Reading the interface of a nanobody with a SUKH-4 family immunity protein

The target is a SUKH-4 family immunity protein from Streptomyces niveus: MRSRWDRDIESFVFCLAEFRKLRDAKTEDSDNETLIHSFRTAVSAFDPTPLADEDSDWNLMLDEIIDGLW

The starting nanobody, numbered sequentially rather than by an antibody scheme: QVQLVESGGGLVQVGGSLRLSCVVSGSVSEIIFLGWYRQAPGKRREMVADIFYDGEPFYAGSVKGRFTISRDNAKKTSYLQMNNVKPEDTGVYYCRLFTYDSYWGQGTQVTVSS

This is the structural model for those sequences.
Amino acid sequence: MRSRWDRDIESFVFCLAEFRKLRDAKTEDSDNETLIHSFRTAVSAFDPTPLADEDSDWNLMLDEIIDGLW
Amino acid sequence: QVQLVESGGGLVQVGGSLRLSCVVSGSVSEIIFLGWYRQAPGKRREMVADIFYDGEPFYAGSVKGRFTISRDNAKKTSYLQMNNVKPEDTGVYYCRLFTYDSYWGQGTQVTVSS
């Protein structure tokens, strides 16, 4: 049986892989809302925990992208 | 147990160059994803550049072509080379390490003078 620490690492690596996809797809013309929706959908299907807290680092970073700070 | 220390900030003339460093220490075996941010007084903190473990960089539009992010995995250090600096580059520069918990450095001041 995997420990909680093993699951936390697995979820973090998954989140990073999905974020890299988002970052690589981002252009001047990209639809940031669609890219963020795809990210949230994939991460939540794998493990909803990283995005459950609105103040998590992942959610704050996504808000920065929506606000154009990227 | 993780600490980030930025250095290399200071005064630089418009059009000049400055190199910032971010050293990561503590119980971190590998830096997977690291970013540089900046904040001017009265403004929101904004992303400047980020870099993945394999050296792939990403830049904000306002610095693309002028700044270069790099990393030295052996030293657990990231560098931000700032070239052709402009007055709008003035601010406090922070590095941010992405793990389960995000970690921020204390910041280093960059002031661009004419």
């Amino acid at each position: 049986m995997r420990s909680r620490w093993d699951r936390d690492i697995e979820s973090f690596v998954f989140c990073l892989a999905e974020f890299r996809k988002l970052r690589d797809a981002k252009t001047e013309d990209s639809d940031n809302e669609t890219l963020i929706h795809s990210f949230r959908t994939a991460v939540s299907a794998f493990d909803p925990t990283p995005l459950a807290d609105e103040d998590s680092d992942w959610n704050l970073m996504l808000d920065e992208i929506i606000d154009g700070l990227w | 147990q993780v600490q980030l220390v930025e250095s290399g900030g200071g005064l630089v003339q418009v059009g000049g160059s400055l190199r910032l460093s971010c050293v990561v220490s503590g119980s971190v075996s590998e830096i997977i994803f690291l970013g540089w941010y900046r904040q001017a007084p009265g403004k929101r903190r904004e992303m400047v550049a980020d870099i993945f473990y394999d050296g792939e960089p990403f830049y904000a539009g306002s610095v693309k072509g002028r700044f270069t992010i790099s990393r030295d995995n052996a030293k657990k250090t990231s560098y931000l080379q700032m070239n052709n600096v402009k007055p709008e580059d003035t601010g406090v520069y922070y590095c941010r390490l992405f793990t389960y918990d995000s970690y921020w450095g204390q910041g280093t001041q960059v002031t661009v003078s004419s």

Every structure and every effect on binding here is a computed prediction, not a measurement.

Might the nanobody variant F58Y+Y100P be expected to bind the target more poorly than the starting design? Prediction: No, it should bind better, and it becomes the current lead. In CDR2, Y58 lies against the target's R23 and W70, as the phenylalanine did. In CDR3, the compact P100 keeps the hydrophobic target residues I9 and F12 but lets go of D8. The binder's F98 now reaches F12 too, while its S102 loses a backbone hydrogen bond to target D57. Neither replacement can be credited alone.

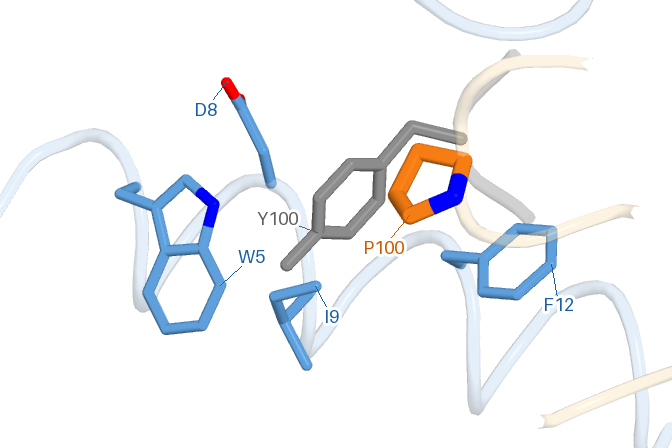
Y100P beside target W5, D8, I9 and F12, with the old side chain in gray, the new one in orange and target residues in blue. These views use one predicted model apiece and draw its polar contacts as dashes; the text goes by what most predictions agree on, which may be fewer bonds.

For F98V, in CDR3, which way does predicted binding move? Prediction: Sharply downward, and the current lead stays. The F98 ring nestles among the target's F12, D57, W58 and M61, whereas the valine variant cannot be placed on the target with any confidence. Valine is probably too short to span this largely hydrophobic patch.

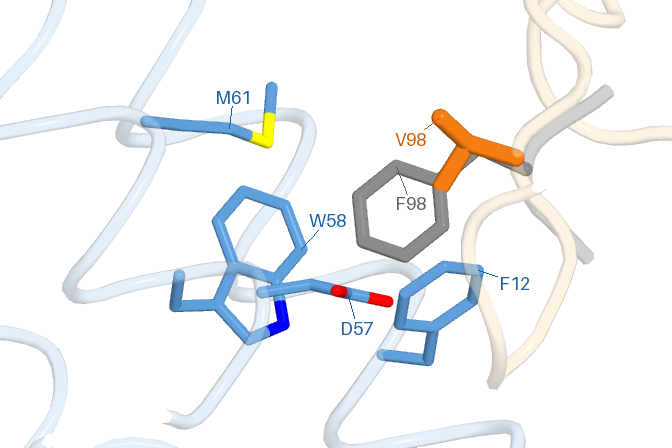
F98V with target F12, D57, W58 and M61.

Does E30I+F52W leave the target bound more firmly in the model than the current lead does? Prediction: Yes, more firmly, and both replacements are carried forward. In CDR1, E30 has no lasting partner, but I30 meets target F12, a natural match for a nonpolar side chain. In CDR2, the larger W52 keeps target R20 and R23 and trades L16 for F19. The whole pose shifts: binder Y53 picks up L16, and framework R44 loses its salt bridge to target D67. The gain may come from either replacement or from this reseating.

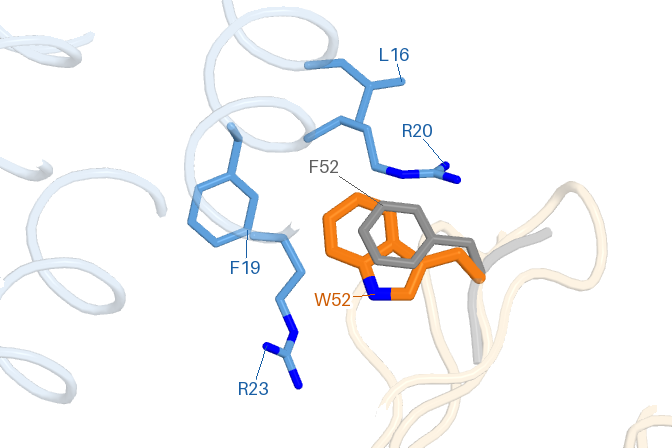
F52W with target L16, F19, R20 and R23, the old binder laid onto the new pose.

Should F33Y+D50N be considered a predicted gain-of-binding variant? Prediction: No, it loses a great deal and is set aside. In the current lead, F33 of CDR1 rests on target M61, and D50 of CDR2 forms a salt bridge with target R23. The variant has no reliable pose. Asparagine removes the charge, and tyrosine adds a hydroxyl near a nonpolar partner; either could be responsible.

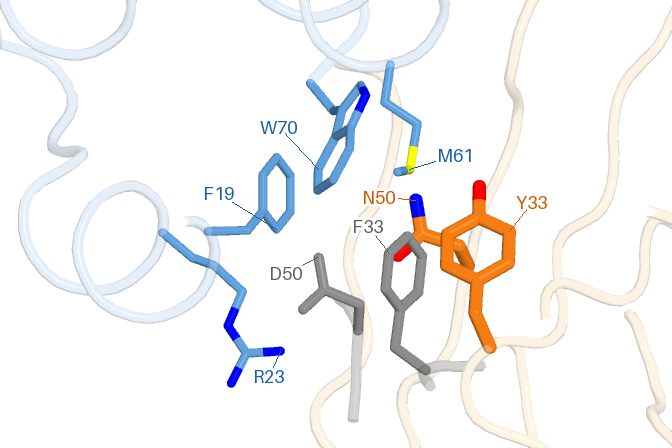
F33Y+D50N with target F19, R23, M61 and W70.

Is E56V, in CDR2, a poorer predicted binder than the current lead? Prediction: No, it is a better one and takes over. E56 lies against target R20, which valine only grazes. Elsewhere, the binder's R44 regains its salt bridge to D67 and its Y37 moves from target L69 to W70, although I30 slips off F12. The local contact does not explain the gain. In the starting design E56 sits near the target's acidic D24, so relief of charge repulsion is one possibility.

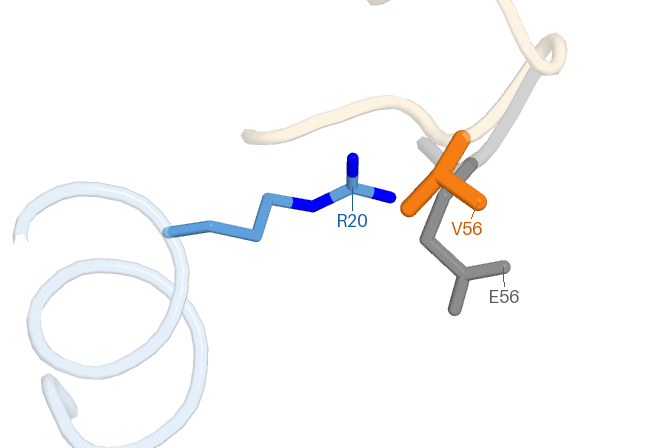
E56V next to target R20.

Does the D54W+P100Q candidate lose or gain predicted affinity relative to the current lead? Prediction: It loses heavily and is dropped. D54 of CDR2 forms a salt bridge with target R20; tryptophan can lie against that arginine but cannot balance its charge. Q100 makes fuller contact with target F12 than proline now does, yet the R44 salt bridge to D67 also disappears. The lost charge pairs are plausible causes, though the replacements are not tested separately.

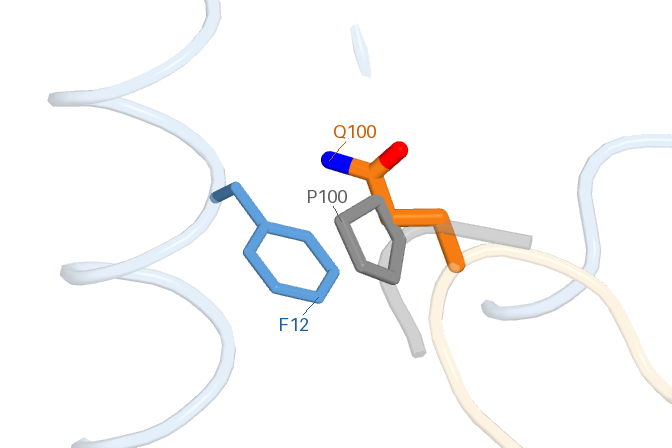
P100Q next to target F12.

Might F98I be expected to bind more poorly? Prediction: Yes, far more poorly, so F98 stays. Isoleucine holds none of the ring's contacts with target F12, D57, W58 and M61 steadily, and the binder's S102 loses a hydrogen bond to D57. Taken with valine, this suggests that hydrophobicity is not enough: the site seems to need the reach and flat face of an aromatic ring.

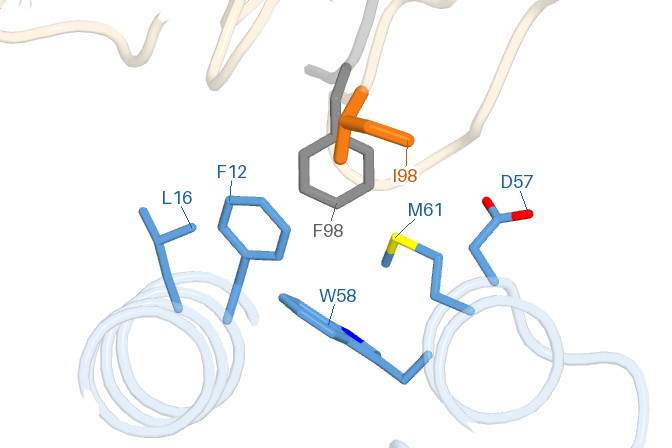
F98I with target F12, L16, D57, W58 and M61.

For D50E, what is the direction of any computed change in binding? Prediction: Steeply downward, and the aspartate is kept. Glutamate still forms the salt bridge to target R23 and packs against it as well. But the binder's E46 leaves target L69, Y58 leaves R20, and F98 leaves D57. The extra methylene may push the surfaces out of register, so length appears to matter even when charge is conserved.

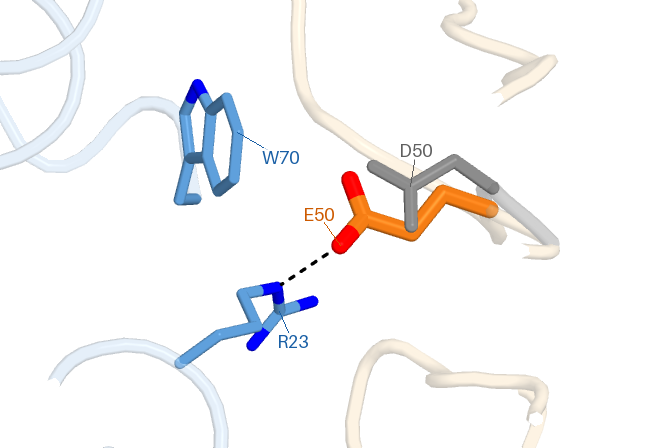
D50E with target R23 and W70.

Is the target expected to be held more firmly by V56W than by the current lead? Prediction: No, much less firmly, and valine remains. For all its size, tryptophan only brushes target R20, just as valine does. In the framework, Y37 and R44 gain hydrogen bonds, but R44 loses its salt bridge to D67 and E46 leaves L69. The bulk may disturb the seating, although the contacts at position 56 show no cause.

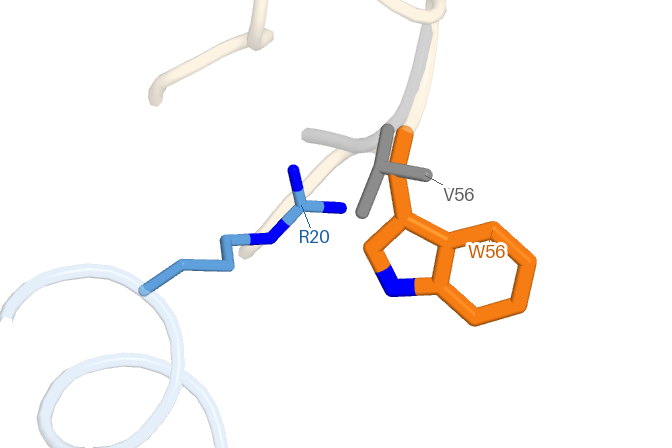
V56W next to target R20.

Does F33V count as a gain-of-binding variant in the model? Prediction: No, it is about neutral and is not adopted. The ring's contact with target M61 gives way to a faint touch on L16, and binder residues I32, Y58 and F98 each shed some packing. Unlike F98, this phenylalanine seems dispensable.

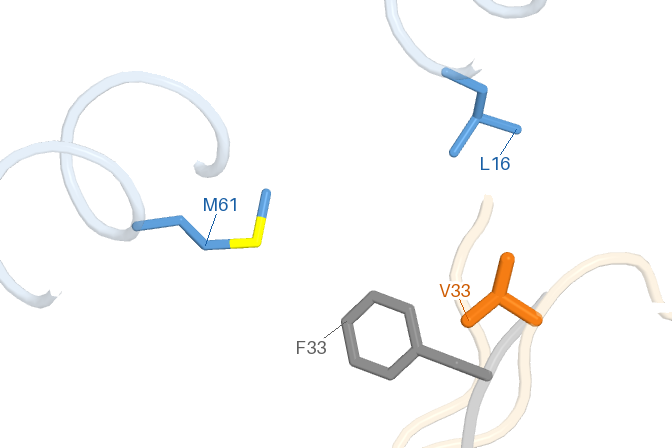
F33V with target L16 and M61.

Is F98Y+S102N predicted to be a poorer binder than the current lead? Prediction: Yes, poorer, and it is not kept. Of the target residues around F98, tyrosine retains only M61. Further along CDR3, N102 rests on target D57 without the backbone and side-chain hydrogen bonds that serine makes. New contacts, including a salt bridge from binder R45 to target E64, evidently do not compensate. The tyrosine hydroxyl may fit badly, but the lost hydrogen bonds could matter as much.

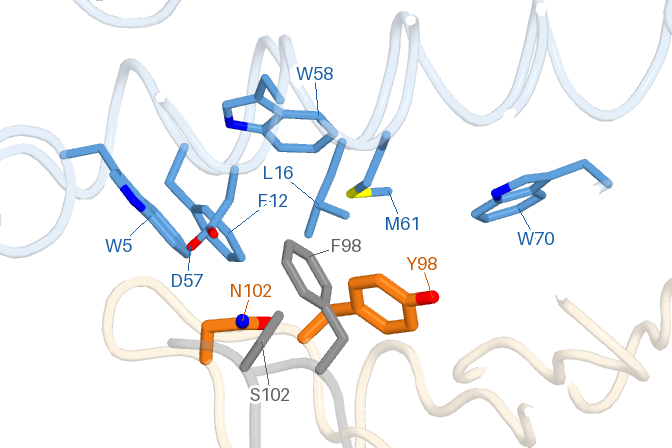
F98Y+S102N amid target residues including F12, D57, W58 and M61.

Does V56I+P100N lose or gain modelled affinity? Prediction: Neither to any clear degree, so the current lead stands. Isoleucine reaches target R20 more fully than valine, and asparagine skims target F12 much as proline does. Unless their effects cancel, both positions tolerate modest changes.

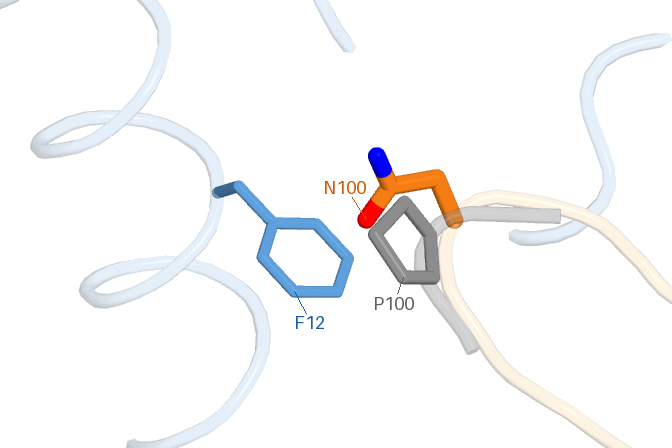
P100N next to target F12.

Would we expect Y58E+F98V to bind more poorly? Prediction: Yes, far more poorly, and it is discarded. In the current lead, Y58 packs against target R20, R23 and D24 and hydrogen-bonds to R20 and D24, while F98 fills the patch around W58 and M61. Without these rings, no dependable pose emerges. Since F98V does this by itself, we learn little here about Y58E.

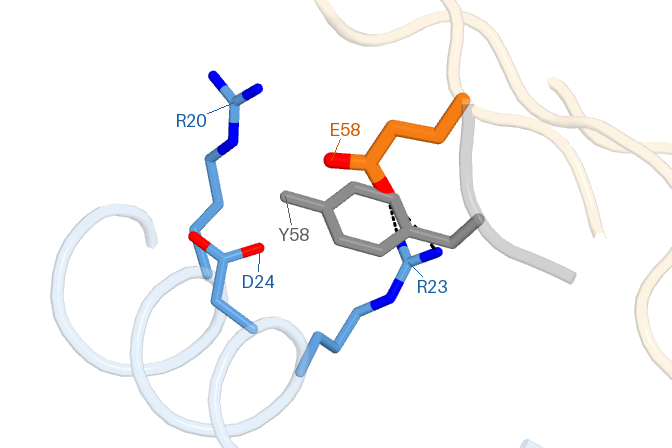
Y58E with target R20, R23 and D24.

For I32A, in CDR1, which way does computed binding go? Prediction: Upward, making this the current lead. Alanine keeps isoleucine's contacts with target F12 and L16, and the neighbouring binder residue I30 returns to F12. A smaller side chain probably lets the loop settle closer to this helical surface.

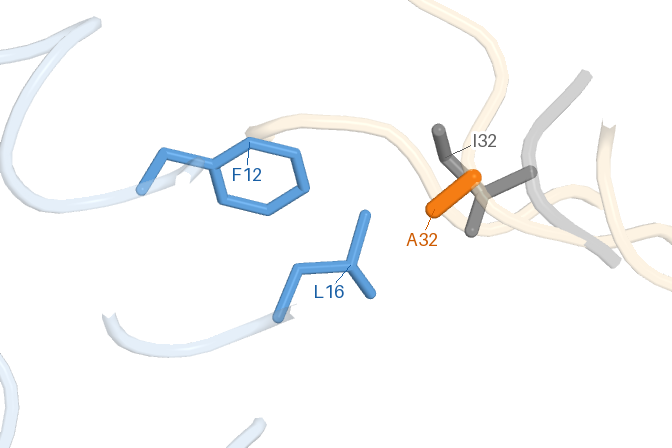
I32A with target F12 and L16.

Does W52Q+D101K grip the target more firmly in the model than the current lead? Prediction: No, far less firmly, and neither replacement is kept. W52 covers target L16, F19 and R20, whereas glutamine offers only a hydrogen bond to R23, and binder Y58 loses packing on R20 and D24. In CDR3, K101 remains as marginal to target D57 as the aspartate, forming no salt bridge. Losing the tryptophan's broad surface is the likelier cause, though it is not isolated.

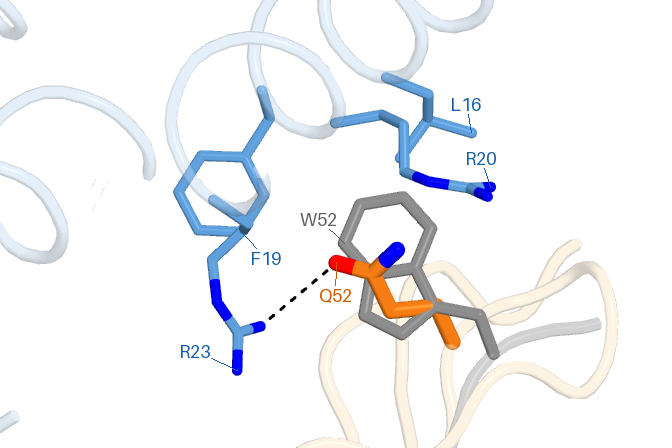
W52Q with target L16, F19, R20 and R23.

Should Y58E alone be considered a predicted gain-of-binding variant? Prediction: No, it loses badly, and tyrosine stays. Glutamate might seem suited to the target's R20 and R23, yet no trustworthy pose is found. It lacks the ring that lies along those arginines and would bring a negative charge close to target D24, which tyrosine can hydrogen-bond instead.

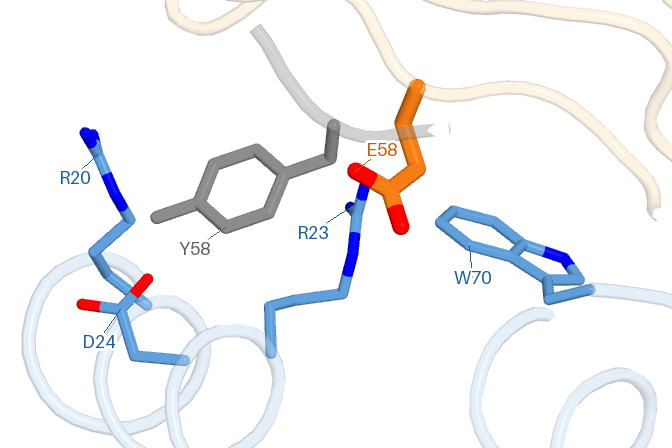
Y58E with target R20, R23, D24 and W70.

Is S29Y, in CDR1, expected to be a poorer binder than the current lead? Prediction: No, a roughly equivalent one, and serine is retained. S29 has no consistent target contact, while tyrosine reaches target W5. An added aromatic contact, apparently at the rim of the site, need not bring a benefit.

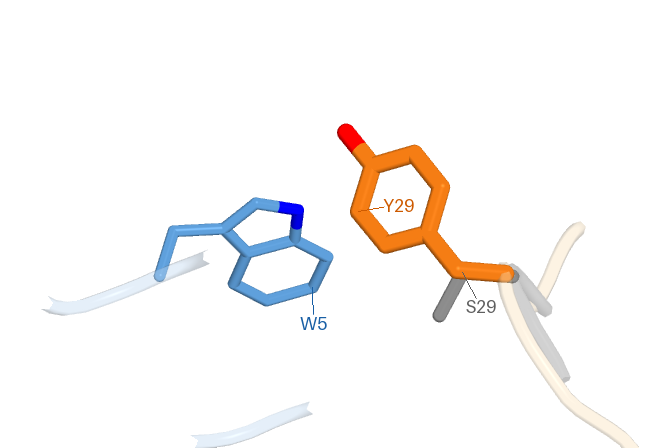
S29Y next to target W5.

The best design overall carries E30I+I32A+F52W+E56V+F58Y+Y100P. It has a confidently modelled interface and is predicted to bind far better than the start: QVQLVESGGGLVQVGGSLRLSCVVSGSVSIIAFLGWYRQAPGKRREMVADIWYDGVPYYAGSVKGRFTISRDNAKKTSYLQMNNVKPEDTGVYYCRLFTPDSYWGQGTQVTVSS

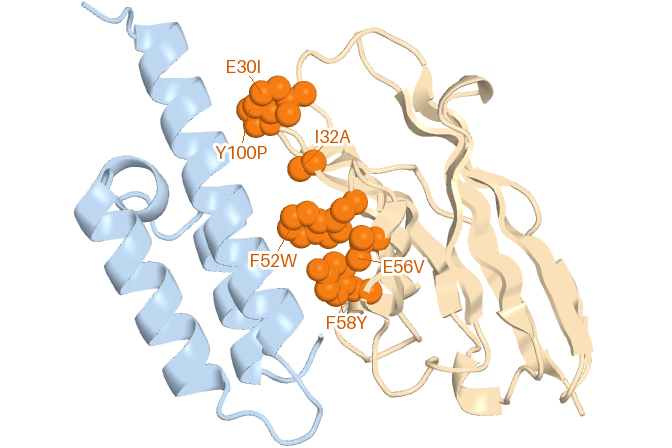
The whole final complex, with the target in pale blue, the binder in pale orange and the side chains that differ from the start as orange spheres.

What, then, does this target want? At its hydrophobic helical surface, the predictions favor phenylalanine at binder position 98 against F12, W58 and M61, a small alanine at 32 with I30 nearby, and a broad W52 over L16, F19 and R20. At its charged patch they favor a short acid at 50 for R23, an acid at 54 for R20, tyrosine at 58 for R20 and D24, and a modest nonpolar residue at 56. The binder's R96 and S102 hold target D57, while framework residues Y37, R44, E46 and M47 engage D67, L69 and W70. Support for the choices at 30, 52, 54 and 102 comes only from paired replacements, and binder positions 29, 33 and 100 seem more forgiving.

The predictions argue against branched aliphatic residues at 98, a longer acid at 50, glutamate at 58 and tryptophan at 56. They favor side chains that fit without unseating the rest of the interface over those that merely add a contact.